Antibody Fv design against an Alicyclobacillus DUF2564 family protein

The target was a DUF2564 family protein from Alicyclobacillus.

Target sequence: MPDEPTSMQAQSNLGEAQDSVHKARRAVHQALSNTTETAVLQAENALLKAQNAVSAIADRRMQPAVEEIRNELASVQDQFNQVRFQRPTNG

Starting Fv, with VH and VL each numbered sequentially: VH: QVQLVQSGAEVKKPGASVKVSCKASGYTFTSYPINWVRQATGQGLEWMGGMYPGSGSTGYAQKFQGRVTMTTNTAISTAYMELSSLRSEDTAVYYCVRENLVIERNSLYYLLEPWGQGTLVTVSS VL: QSVLTQPPSASGTPGQRVTISCSGSSSNIGSYTVSWYQQLPGTAPKLLIYSNNKRPSGVPDRFSGSKSGTSASLAIGGLQSEDEADYYCAAQDYSLYAQWVFGGGTRLTVL

All structures and effects on binding were computed, not measured.

Design 1. VH N106G ranked far worse than the starting Fv. The asparagine, in CDR-H3, had hydrogen-bonded to target N52 through both backbone and side chain. Glycine removed that side chain and may have loosened the loop, although no reliable complex was obtained to check this.

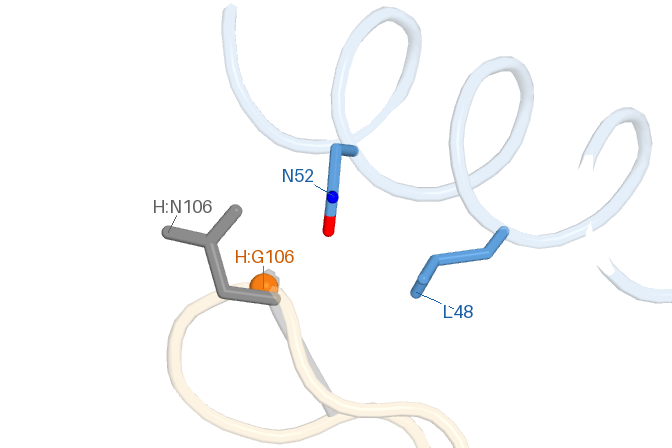
VH N106G near target L48 and N52, with the old side chain gray, the new one orange and target residues blue. Each close-up shows one of several predicted models, with close polar atoms joined by dashes; the description keeps to bonds found in a majority of the models.

Design 2. VH P33W with VH Y52F was strongly disfavored by the calculation. In the parent, VH P33 in CDR-H1 lay against target N81 and F85, while VH Y52 in CDR-H2 hydrogen-bonded to target D78 and touched N81 and Q82. The variant could not be placed with confidence, so crowding by tryptophan and loss of the hydroxyl remained only possible causes.

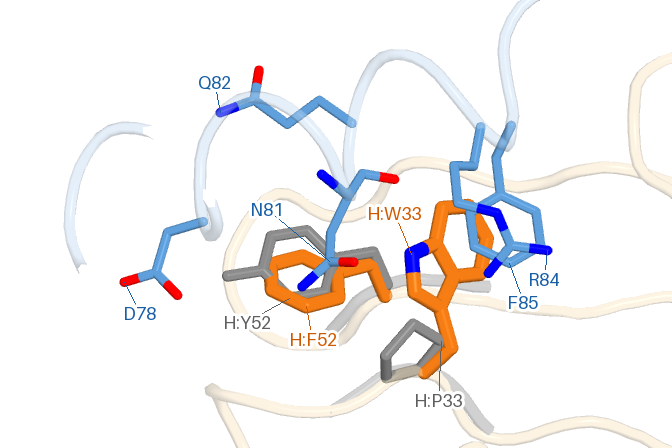
VH P33W and Y52F, overlaid on the parent's pose, near target D78, N81, Q82 and F85.

Design 3. VH L101N was predicted to weaken binding. This CDR-H3 leucine had rested on target F80, with a backbone hydrogen bond to Q77. Asparagine only grazed target Q77 and N81, and VH I103 lost contact with target L47 and L48. A polar amide probably suited the aromatic surface less well than leucine.

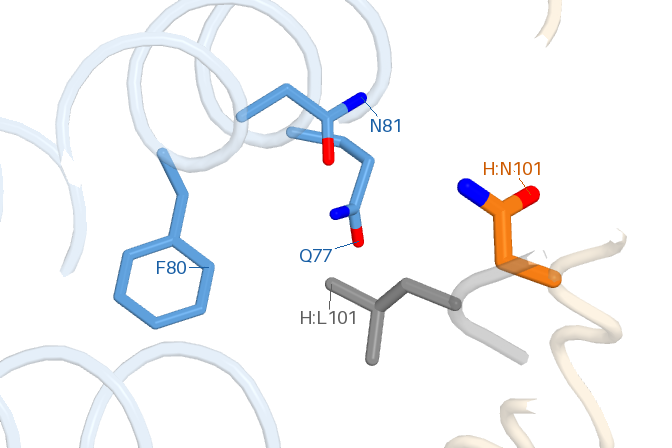
VH L101N beside target Q77, F80 and N81.

Design 4. Together, VH T58K, VH L108M and VL Y97M ranked far worse. VH T58 had only brushed target F85, whereas VH L108 had contacted target E44 and L48, and VL Y97 target P88. No dependable binding geometry emerged, and the responsible change could not be identified.

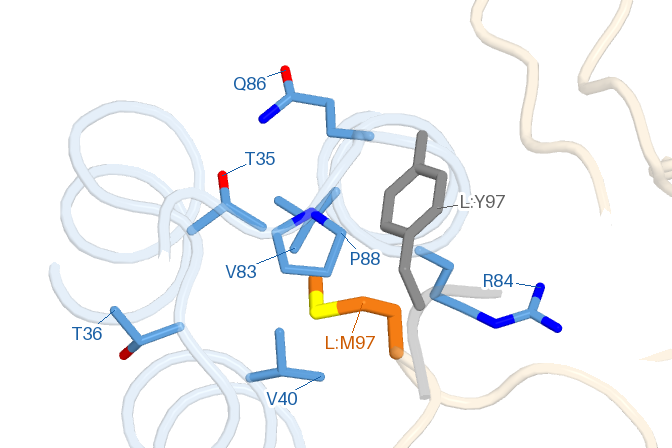
VL Y97M near target T35, V40, R84 and P88.

Design 5. VH S55H, VL L96M and VL Y97I left the ranking essentially unchanged and were not kept. VH H55 contacted target Q82 as serine had, and VL position 96 still made no steady contact. VL I97 in CDR-L3 exchanged the tyrosine's contact with target P88 for T35, V40 and R84, suggesting that the ring was dispensable.

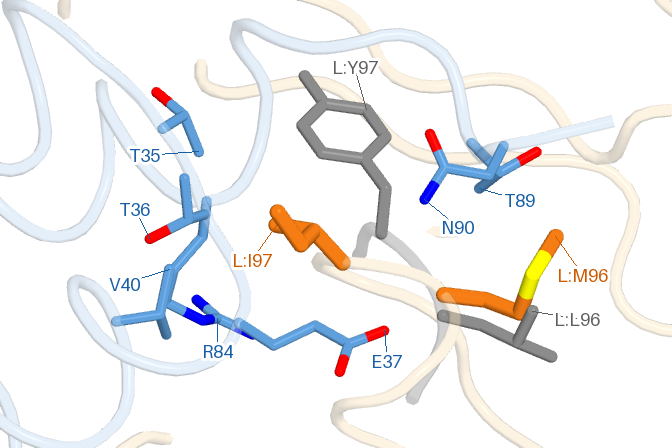
VL Y97I and L96M near target T35, V40 and R84.

Design 6. VH S107Y was expected to hurt binding. Serine and tyrosine alike only skimmed target L48 from this CDR-H3 position, so the contacts did not explain the result.

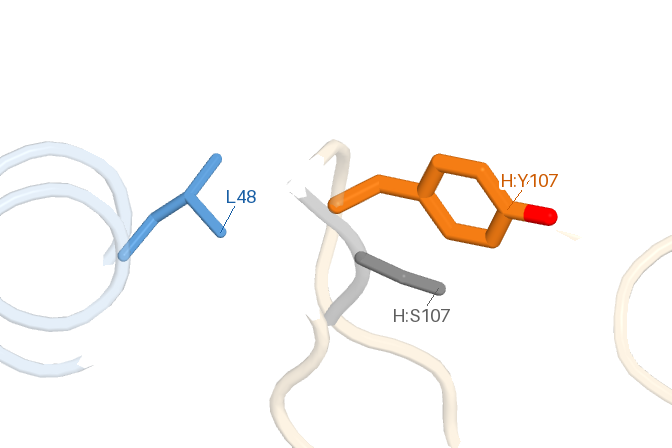
VH S107Y beside target L48.

Design 7. VH Y52S with VH Y110D was predicted to weaken binding greatly, and no trustworthy complex resulted. VH Y52 had hydrogen-bonded to target D78, while VH Y110 had bonded to target E44 and leaned on R84. Both rings were removed, and aspartate may also have been repelled by target E44.

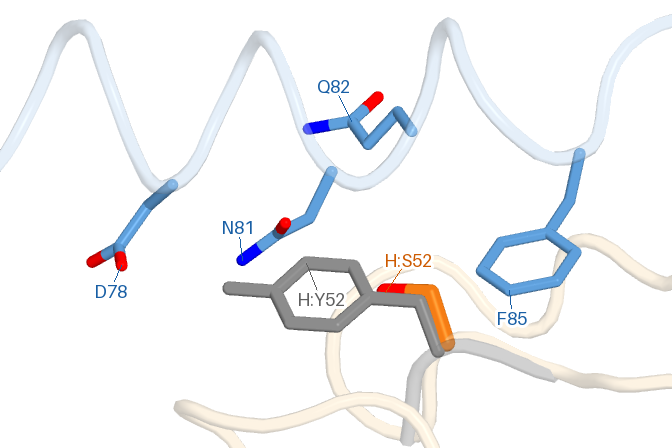
VH Y52S, overlaid on the parent's pose, near target D78, N81, Q82 and F85.

Design 8. VH R105P, VL Y97G and VL A98T ranked better, and this design became the parent. VH P105 and VL G97 retained only faint versions of the earlier contacts with target S55 and P88, respectively. VL A98 had touched target R84 and F85, whereas threonine stayed against R84 and added a backbone hydrogen bond to it. That bond or a stiffer CDR-H3 may have helped, but no change was isolated.

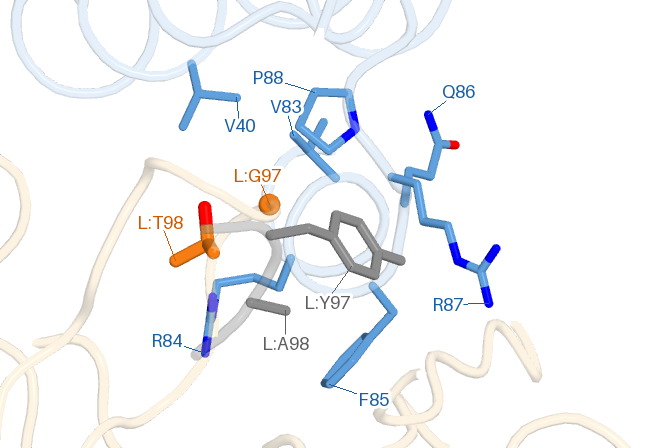
VL Y97G and A98T near target R84, F85 and P88.

Design 9. VH E104D with VL Y32K was disfavored. VH position 104 remained marginal to the interface. In CDR-L1, lysine replaced the tyrosine's hydrogen bond and packing at target E44 with a salt bridge. Meanwhile, VH L101 lost its bond to target Q77, and VH L108 its contact with target L48. The charge pair apparently did not offset these losses.

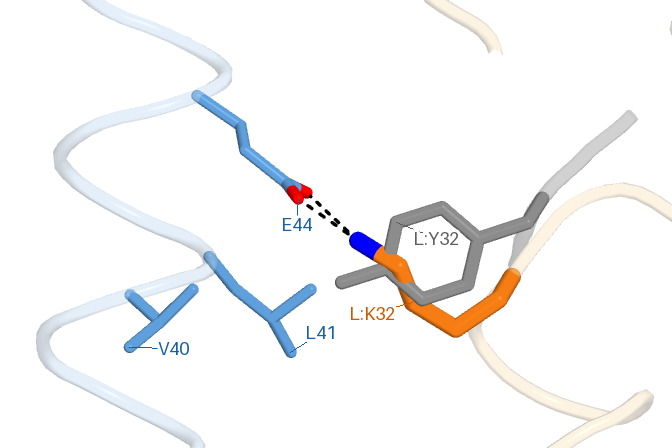
VL Y32K beside target V40, L41 and E44.

Design 10. VL S31V and VL Y94S were predicted to strengthen binding, and both were carried forward. VL position 31 had no steady target contact before or after. VL Y94 had lain against target E37 and L41, whereas serine hydrogen-bonded to E37. A short hydroxyl donor plausibly suited that carboxylate, although an indirect contribution from valine could not be excluded.

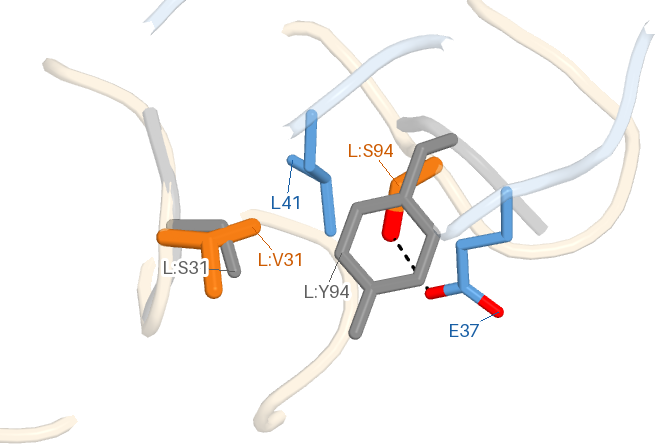
VL Y94S and S31V with target E37 and L41.

Design 11. The combination of VH G50Y, VH Y52L and VL T98W ranked far worse. VH Y50 gained packing against target F85 and a hydrogen bond to its backbone. However, VH L52 lost the bond to target D78 and contact with N81, and VL W98 traded the bond to target R84 for contacts with T35 and P88. The added bulk seemingly could not replace those polar interactions.

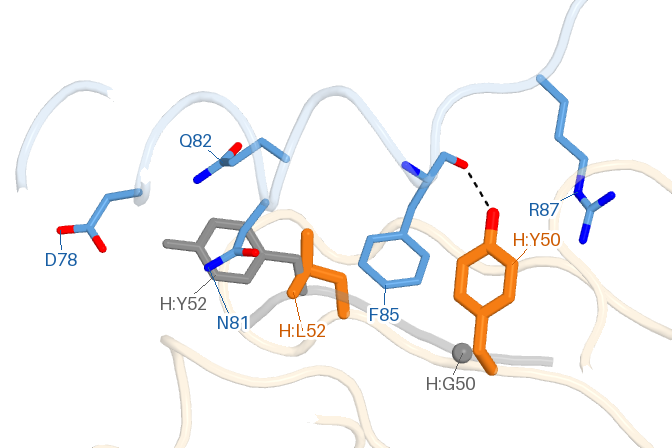
VH Y52L and G50Y near target D78, N81, Q82 and F85.

Design 12. VH P105R with VL S94R was expected to hurt binding substantially. The restored VH arginine hydrogen-bonded to the backbone of target S55. VL R94 lay along target E37 and L41 but lost the serine's hydrogen bond and formed no salt bridge. That loss, or the removal of proline's rigidity, could have been responsible.

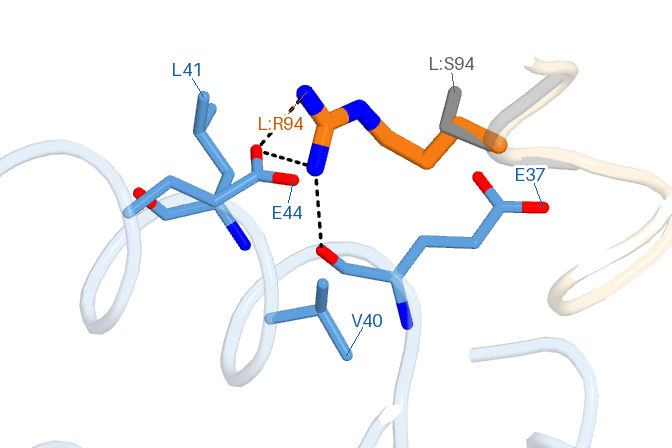
VL S94R near target E37, L41 and E44.

Design 13. VH S57N was favored by the calculation and entered the parent. Serine at this CDR-H2 position had scarcely reached target Q82 and F85, whereas the longer asparagine settled against F85 and Q86. Framework residue VH W47 gained contact with target F85 as VH P33 and Y52 lost it, and VH P33 now met target R84. The benefit probably reflected a better fit around this target loop.

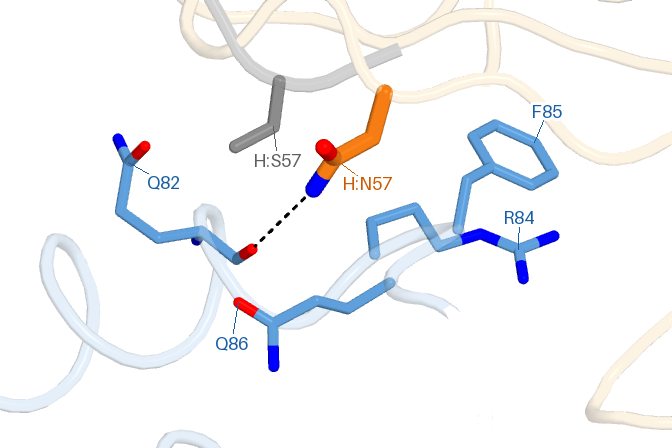
VH S57N beside target Q82, F85 and Q86.

Design 14. VH N57S with VH P105S ranked far worse. VH S57 still touched target F85 but not Q86, and VH W47 lost its contact with target F85. VH P105 had rested on target S55 in this parent, while serine only grazed N52. The reversion undid a favored change, and a more flexible CDR-H3 may have added to the cost.

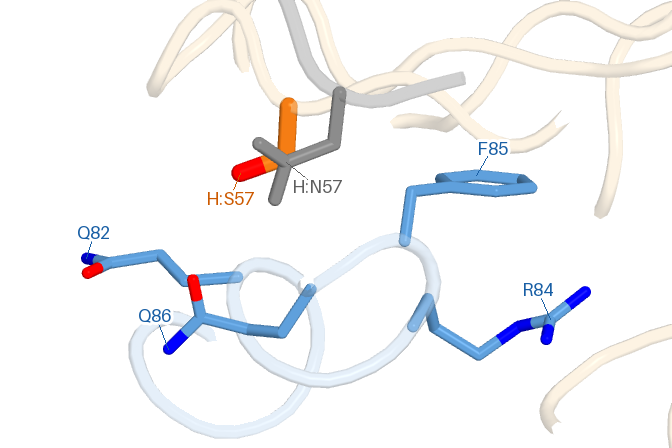
VH N57S beside target Q82, F85 and Q86.

Design 15. VH Y110K was predicted to weaken binding sharply. The CDR-H3 tyrosine had lain against target E44 and hydrogen-bonded to it. Lysine lost these interactions and put its positive charge near target R84, where it was probably repelled.

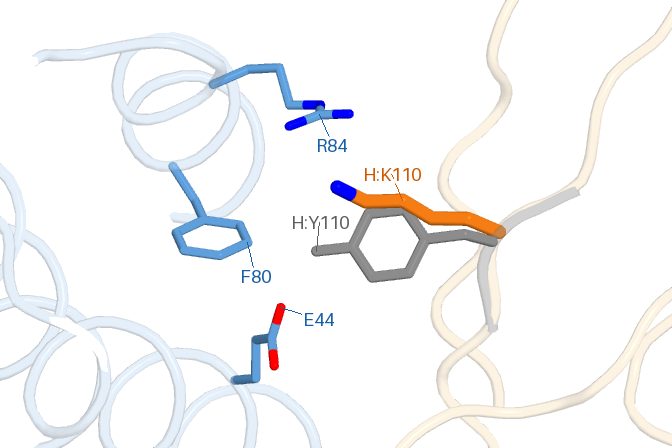
VH Y110K near target E44, F80 and R84.

Design 16. VH N57S, VH S107Y and VL S94V ranked worse. VH S57 fell back to slight contact with target Q82 and F85, and VH Y107 again only skimmed target L48. VL V94 preserved packing against target E37 and L41 but lacked the hydroxyl that bonded to E37. Earlier single changes had already argued against both VH residues, so the valine's effect remained unclear.

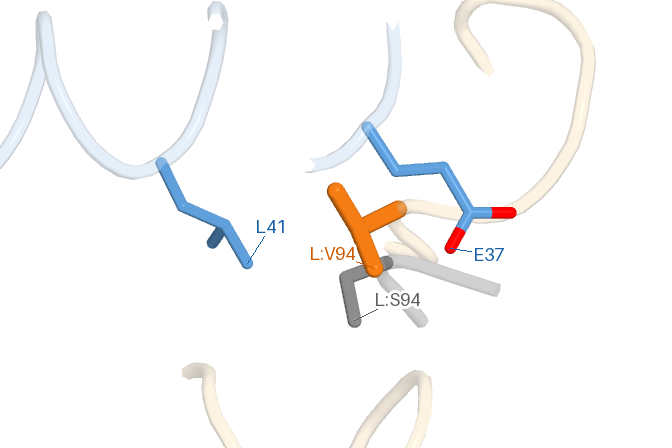
VL S94V beside target E37 and L41.

Design 17. VH L101D, VL S95I and VL T98L were heavily disfavored, and the binding geometry was uncertain. In the parent, VH L101 contacted target F80, while VL S95 and T98 made backbone hydrogen bonds to target E37 and R84, respectively. A charge beside target F80 was plausibly costly, consistent with design 3, and the larger VL side chains may have distorted CDR-L3.

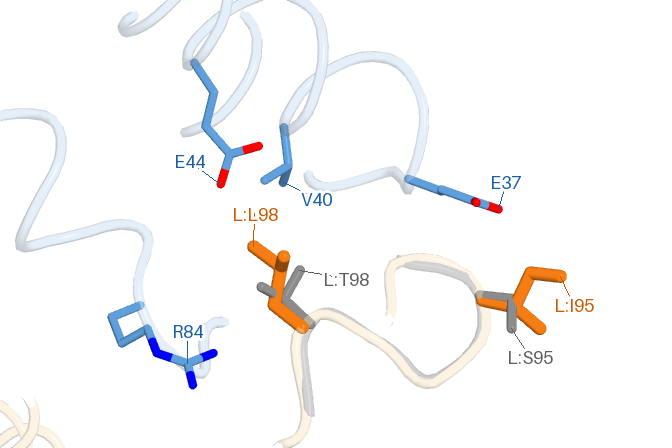
VL T98L and S95I, overlaid on the parent's pose, near target E37, V40 and R84.

Design 13 was the best overall and ranked far better than the starting Fv, with a confidently predicted interface. It carried VH S57N and R105P together with VL S31V, Y94S, Y97G and A98T.

Final sequence: VH: QVQLVQSGAEVKKPGASVKVSCKASGYTFTSYPINWVRQATGQGLEWMGGMYPGSGNTGYAQKFQGRVTMTTNTAISTAYMELSSLRSEDTAVYYCVRENLVIEPNSLYYLLEPWGQGTLVTVSS VL: QSVLTQPPSASGTPGQRVTISCSGSSSNIGVYTVSWYQQLPGTAPKLLIYSNNKRPSGVPDRFSGSKSGTSASLAIGGLQSEDEADYYCAAQDSSLGTQWVFGGGTRLTVL

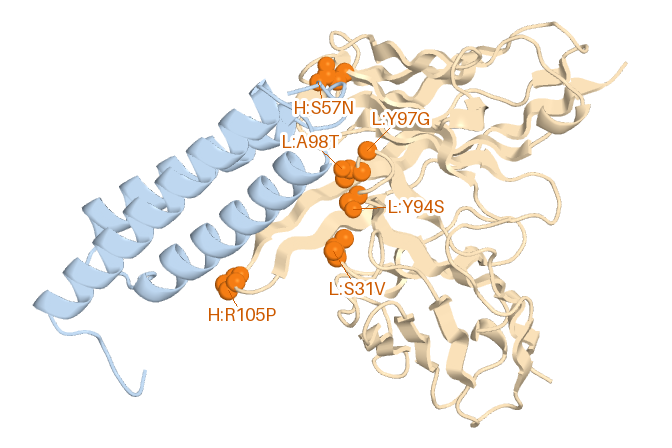
The whole final complex, with the target pale blue, the Fv pale orange and side chains that differ from the start as orange spheres.

Along the target helices, the predictions favored hydrophobic CDR-H3 side chains accompanied by neutral hydrogen-bonding groups. Single changes supported leucine at VH 101 against target F80, asparagine at VH 106 against target N52, and tyrosine at VH 110 against target E44. VH I103 and L108 covered target L47 and L48, while VH Y52 met target N81 and Q82 and VL Y32 bonded to target E44, although none was tested alone.

At the target loop, the predictions favored asparagine at VH 57 against target F85 and Q86, with target R84 held by a salt bridge from VH E99 and a backbone hydrogen bond from VL T98. A small hydroxyl at VL 94 facing target E37, proline at VH 105 and small residues at VL 97 and 98 were favored only within combined changes.

The changes most clearly disfavored were a polar replacement at VH 101, glycine at VH 106, tyrosine at VH 107 and lysine at VH 110. Every combination that replaced VH Y52, enlarged VL T98 or set a positive VL residue against target E37 or E44 also ranked below its parent.